Researcher: The target is a transcriptional antiterminator from Gammaproteobacteria, with this sequence: MNAYQPLHCDLHDYLEIACLRGYRLRVELTDGEPFEARALTTRTAASKEEFLRFDDLREIRLDRLLAITPLDPGAPFGRVRLAGAACSIPR

The starting minibinder is: QRYVRLRLRKGSPIFRKVEKMIKEQGETVPDNPIAKFLYQEDGSIEVEMEDEDGNKYYYHLDKEIEV

Predicted starting complex, target first:
Amino acid sequence: MNAYQPLHCDLHDYLEIACLRGYRLRVELTDGEPFEARALTTRTAASKEEFLRFDDLREIRLDRLLAITPLDPGAPFGRVRLAGAACSIPR
Amino acid sequence: QRYVRLRLRKGSPIFRKVEKMIKEQGETVPDNPIAKFLYQEDGSIEVEMEDEDGNKYYYHLDKEIEV
């Protein structure tokens, strides 16, 4: 059974909104401790890997993001899970 | 001054909102641009868009981009 690919185009929308509005995010990682930082921008490397850059100079490859939660009041979304368990199908 | 750089997909919520604001000014936007937003101290936003051919377009927005 094939795993669902966790980051679709629709999920990029949440990251873009966070960057555009300058939201402070609680960031949960698939392989690390959560942290809080303001989203700044996205970047695509020549390798086609995509990163989210934060105001504390971190760059996190998008496949390491488990979830983001905007902390600013009035944000149009709550906690969004980016690393999905949705499965694509075999064969 | 806050500076934000985004690649906007045609049809995304941000693209549609920015396109609408710019069309209200009688101008047009390229498809799938790299957009740079520079937030001014007075609350206005200077926008630079670059299309796939490298052409650059400049816009001024007097209000927030609400998505």

Modeller: The structures and effects described here are a model's predictions, plausible but not verified by measurement.

Researcher: What does V29A/I65L/V67Q do to the binder?

Modeller: Predicted binding is weaker. All three are loop positions. In the parent sequence, I65 rests on target L20 and V67 on target I17, while V29 has no lasting contact. The variant has no reliable pose, perhaps because that hydrophobic packing is disturbed, but the substitutions cannot be judged separately here.

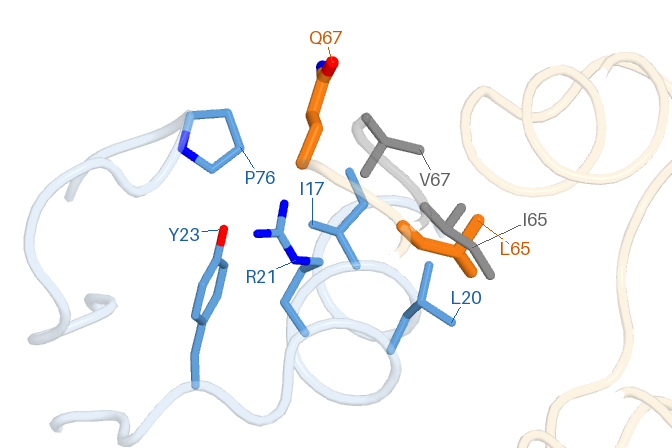
I65L and V67Q overlaid on the parent pose near target I17, L20 and R21, with old side chains gray, new ones orange and target residues blue. The close-ups each come from a single predicted structure, whose polar contacts are dashed; some don't hold up in repeat predictions, and the text doesn't count them.

Researcher: And V67Q alone?

Modeller: It also weakens predicted binding, and the binder's placement becomes uncertain. A polar amide is probably a poor replacement for valine against the hydrocarbon side chain of target I17.

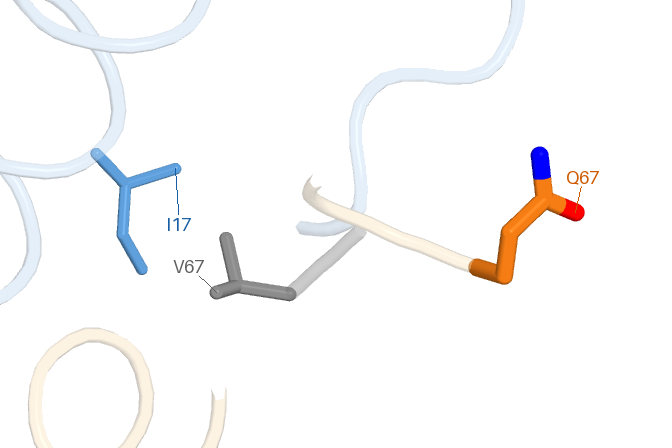
V67Q overlaid on the parent pose beside target I17.

Researcher: What about Y39K, in the second strand?

Modeller: The variant is predicted to bind more weakly. Binder Y39 hydrogen-bonds to the backbone of target L20, and flexible lysine may not hold that geometry. There is no dependable pose to confirm this.

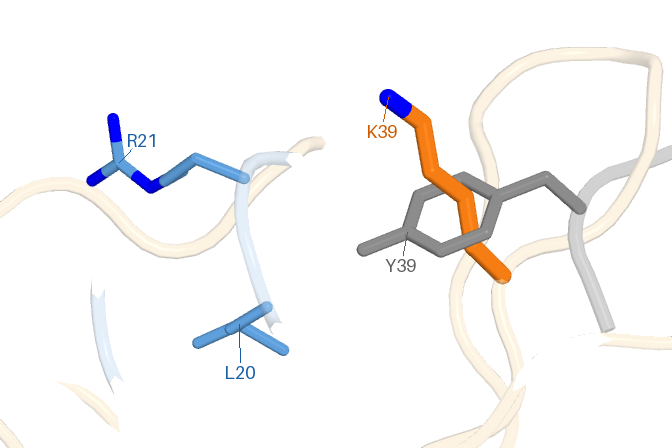
Y39K beside target L20 and R21.

Researcher: How does L6R fare in the first strand?

Modeller: Predicted binding drops. Binder L6 lies against target E16 and L20. Arginine could in principle pair with the glutamate, but no clear binding arrangement emerges, suggesting that leucine's nonpolar packing matters more.

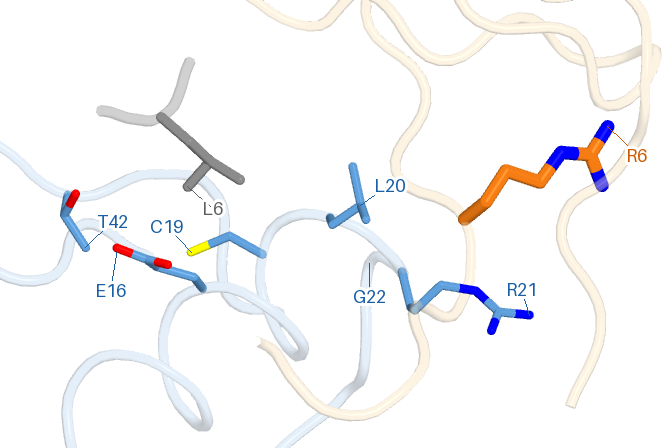
L6R overlaid on the parent pose near target E16, C19 and L20.

Researcher: What happens with R7H/S12Y/Y39L?

Modeller: Binding is computed to be weaker. Binder R7 only grazes target E16, as S12 does target D13 and E16. Leucine at 39 cannot form a side-chain hydrogen bond to target L20, and tyrosine may crowd loop position 12. With the pose unresolved, either explanation is tentative.

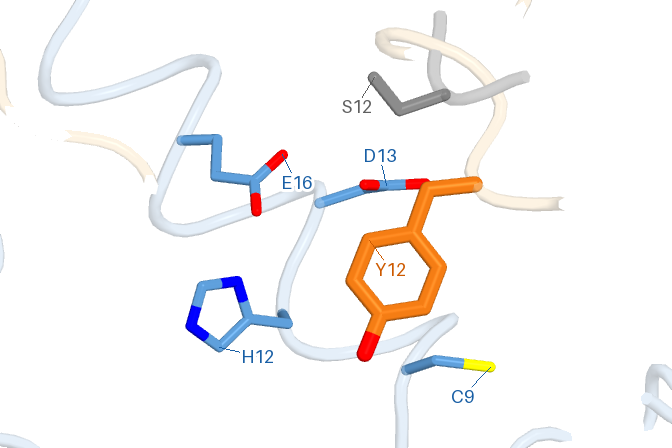
S12Y near target C9, H12, D13 and E16.

Researcher: And R2I, near the binder's N-terminus?

Modeller: That gives weaker predicted binding. Binder R2 hydrogen-bonds to the backbone of target C19 and L20. Isoleucine's side chain has no donors, which may be why the variant cannot be placed reliably.

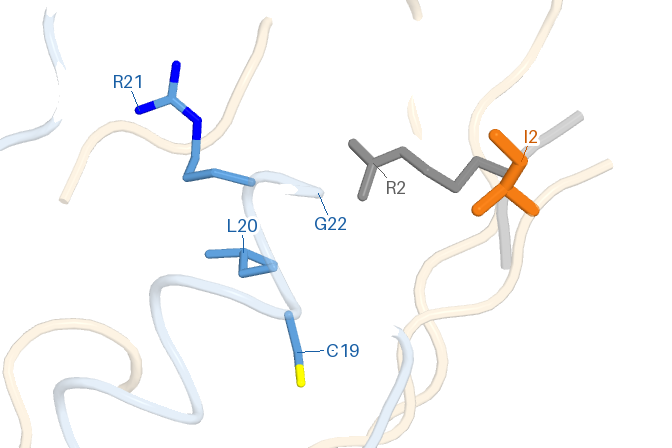
R2I overlaid on the parent pose near target C19 and L20.

Researcher: What does E64W do in the C-terminal loop?

Modeller: It weakens predicted binding. Binder E64 forms a salt bridge with target R21. Tryptophan removes the charge and adds bulk, and no trustworthy pose shows it offering anything in return.

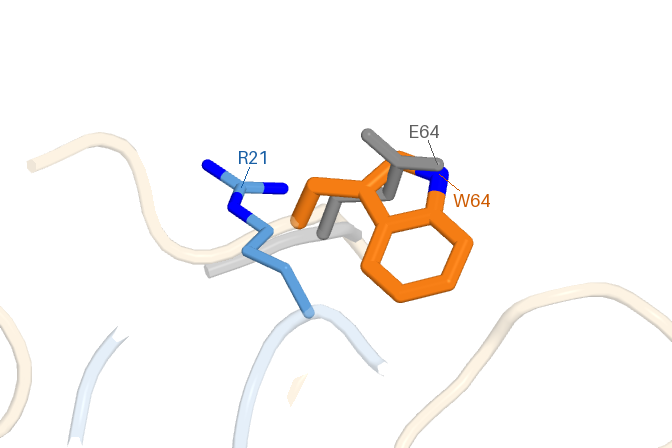
E64W beside target R21.

Researcher: What about P13L, in the first helix?

Modeller: Predicted binding is stronger, so P13L enters the parent sequence. Leucine keeps proline's packing against target D13 and adds a backbone hydrogen bond to it, plausibly because it has the backbone NH that proline lacks. Elsewhere, binder R9 gains a hydrogen bond to target H12, while target R21 gains packing from binder E64 and a backbone hydrogen bond from binder I65.

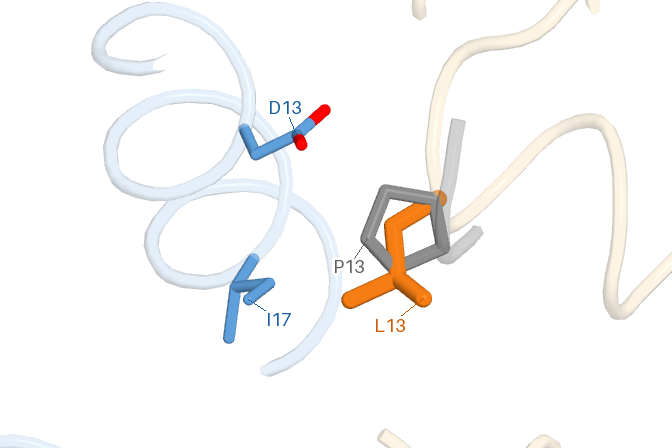
P13L near target D13 and I17.

Researcher: On that parent sequence, how does R7P/E64N/I65L do?

Modeller: Its predicted binding is weaker. Neutral N64 gives up the salt bridge and packing with target R21. Binder L65 packs against target L20 and R21 but loses the backbone hydrogen bond, and P7 only skims the target. Binder R9 also loses its bond to target H12, and I14 its contact with target I17. Together these losses seem to outweigh a bond gained between binder R2 and target C19.

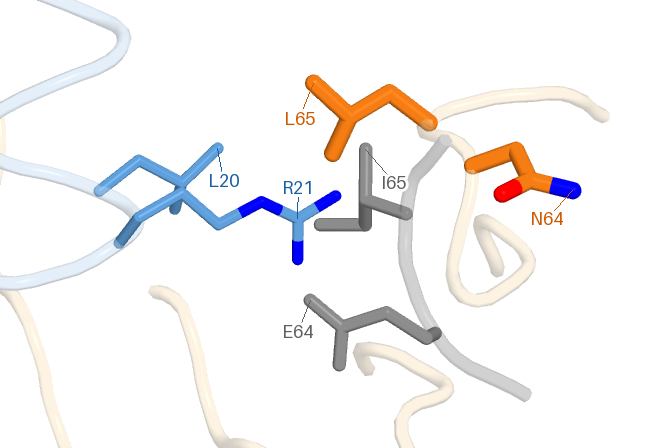
I65L and E64N near target L20 and R21.

Researcher: What happens with R9H/K36L/Y39R?

Modeller: Predicted binding is much stronger, and all three substitutions are carried forward. In its loop, binder R9 packs against and hydrogen-bonds to target H12, and forms a salt bridge with target E50. H9 keeps those H12 contacts, hydrogen-bonds to target E50 and E16, and adds a backbone hydrogen bond to E16. Histidine's compact ring can both donate and accept, which may suit this polar cluster.

Position 36 has no lasting contact before or after, and position 39 only brushes target L20 in both. Binder R2 gains a bond to target C19 and V67 gains packing on target L20, while E64 and I65 lose their contacts with target R21. H9 is a plausible contributor, but its effect is not isolated.

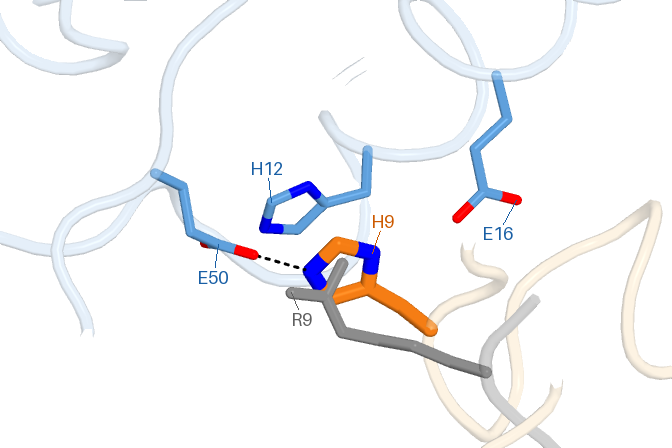
R9H among target H12, E16 and E50.

Researcher: What about V4I/L6M/R7P, all in the first strand?

Modeller: The prediction is weaker binding. Position 4 shifts its packing from target L20 to L40 and T41, and binder V67 also leaves L20. M6 retains leucine's contacts with target E16 and C19, and P7 stays peripheral. Reduced coverage of L20 may be the cost.

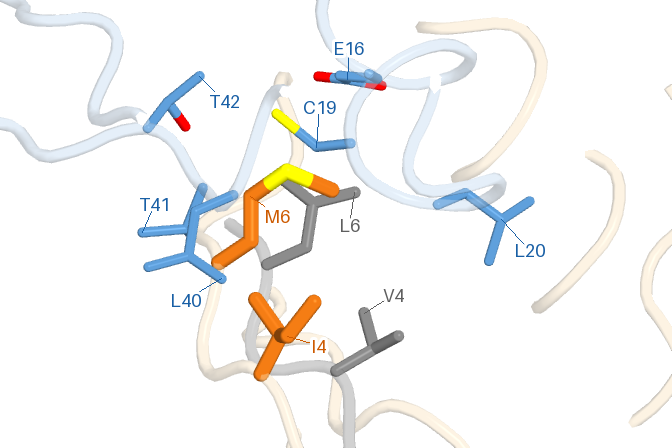
L6M and V4I near target E16, C19, L20, L40 and T41.

Researcher: And L6M by itself?

Modeller: Predicted binding is much weaker. Methionine keeps target E16 but trades C19 for L20 and T42. Binder V4 picks up target C19, and R7 gains a backbone bond to target T42. However, binder R2 loses its bonds to the target backbone, V67 leaves target L20, and R39 comes close to the like-charged target R21. The longer, unbranched side chain may shift how the binder sits. The smaller penalty in V4I/L6M/R7P suggests that its effect depends on its neighbours.

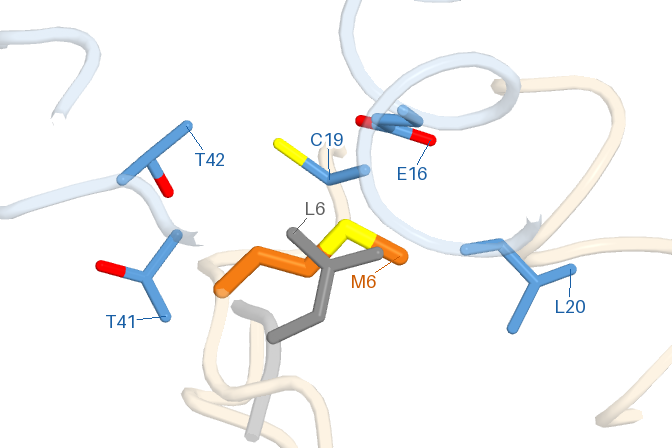
L6M near target E16, C19, L20 and T42.

Researcher: How does N32E fare?

Modeller: Weaker binding is predicted. Neither residue at this loop position makes a sustained contact with the target, so the contacts do not explain the result.

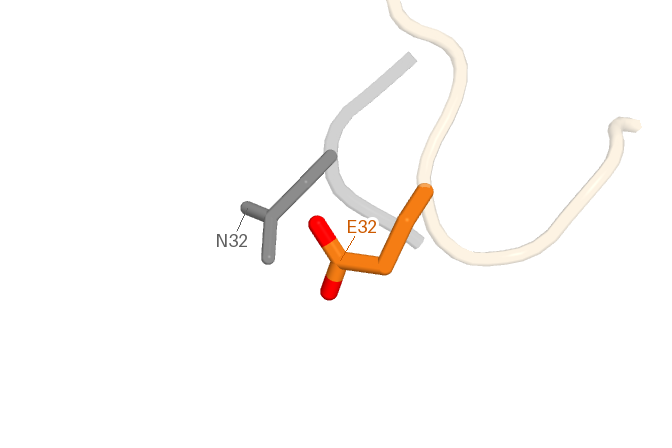
N32E, with no target residue close enough to be drawn.

Researcher: What does F37Y do in the second strand?

Modeller: It makes predicted binding much weaker. Binder F37 sits against target L20, and the variant has no reliable pose. Tyrosine adds only a hydroxyl, so this site may lack the room or the hydrogen-bond partner that the group needs.

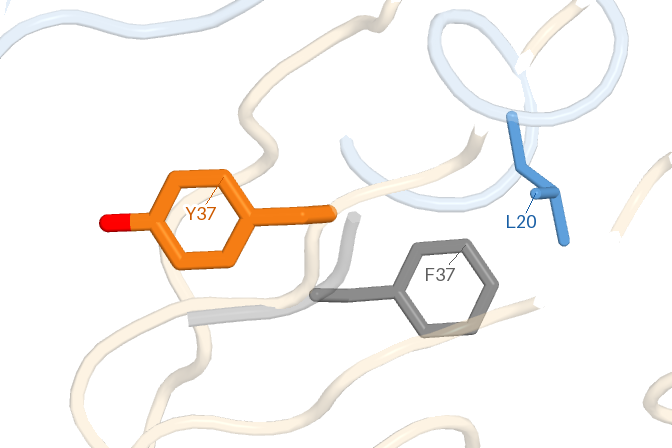
F37Y overlaid on the parent pose beside target L20.

Researcher: And R2V/I14Y/V67K?

Modeller: Predicted binding falls sharply. V2 loses arginine's bonds to the backbone of target C19 and L20, and K67 loses valine's packing on target I17, L20 and R21. In the helix, Y14 keeps target E16 and L20 and adds a backbone bond to E16, but leaves I17. Binder H9 also loses its bonds to target E16, and I65 its packing on target L20. New packing by binder V4 and L6 apparently cannot offset such widespread losses.

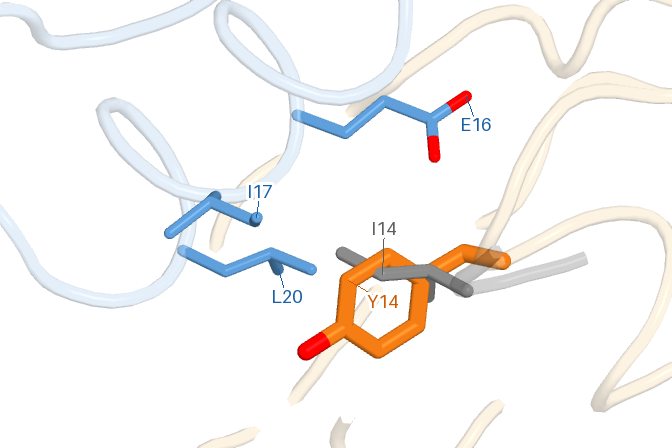
I14Y near target E16, I17 and L20.

Researcher: What about R7P alone?

Modeller: This variant has weaker predicted binding. Proline packs against target T42, and binder E64 regains its salt bridge with target R21, but R2 loses its bonds to the target backbone and V67 leaves target L20. Proline's constrained backbone may distort the first strand and displace these contacts.

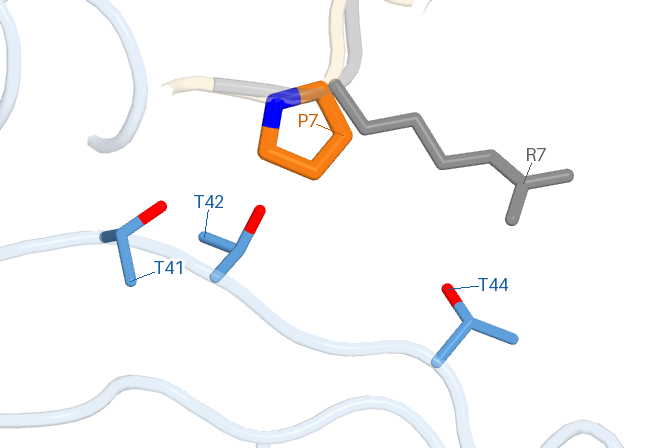
R7P near target T41, T42 and T44.

Researcher: What happens with R2P/L6M/E66N?

Modeller: Binding is predicted to be much weaker. P2 lacks arginine's bonds to target C19 and L20, and M6 again trades target C19 for L20 and T42. Loop position 66 has no lasting contact either way. Binder R7 gains a backbone bond to target T42 and L8 packs against target E16, apparently without compensating. L6M is very costly alone, so the share of the other substitutions is unclear.

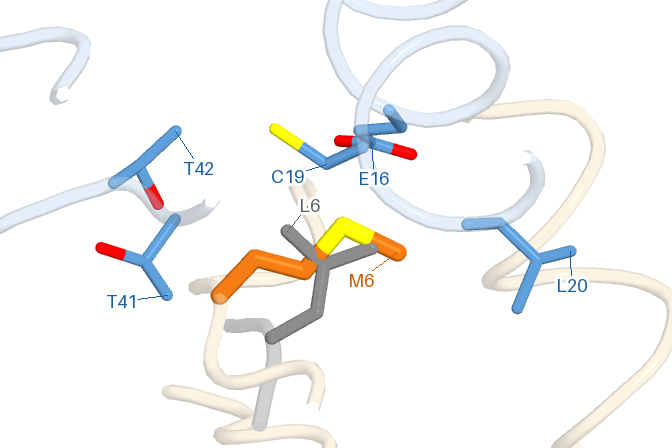
L6M within R2P/L6M/E66N, near target E16, C19, L20 and T42.

Researcher: Which design is best overall?

Modeller: The one carrying R9H/P13L/K36L/Y39R, whose predicted binding is much stronger than the starting design's: QRYVRLRLHKGSLIFRKVEKMIKEQGETVPDNPIALFLRQEDGSIEVEMEDEDGNKYYYHLDKEIEV

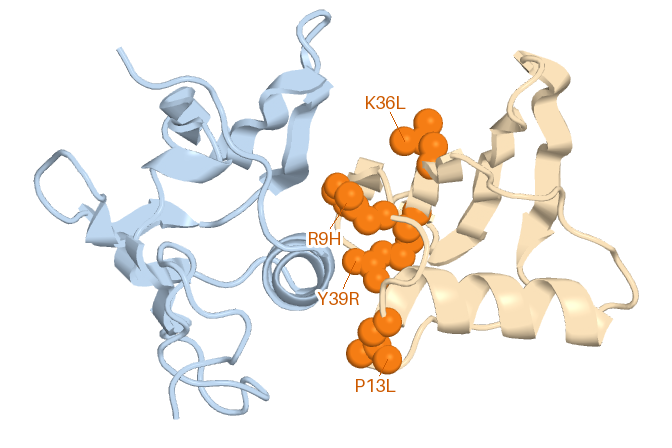
The final complex, with the target pale blue, the binder pale orange and side chains that differ from the start as orange spheres.

Researcher: So what does this target want from a binder?

Modeller: The predictions favor nonpolar side chains around target I17, C19 and L20, supplied by binder V4, L6, I14, F37, I65 and V67. Shape seems to matter as well as hydrophobicity: single substitutions favor leucine over methionine or arginine at 6, phenylalanine over tyrosine at 37, and valine over glutamine at 67.

Around that patch, they favor hydrogen bonds. Binder R2 reaches the backbone of target C19 and L20, the backbones of binder R5 and L13 meet target T41 and D13 respectively, and binder S12 bonds to target E16. Binder H9 links target H12, E16 and E50, although its benefit is seen only alongside K36L/Y39R.

The predictions disfavor proline at binder positions 7 and 13, a nonpolar replacement for R2, and polar or charged groups within the hydrophobic patch. They also favor keeping this network intact over adding contacts at its expense.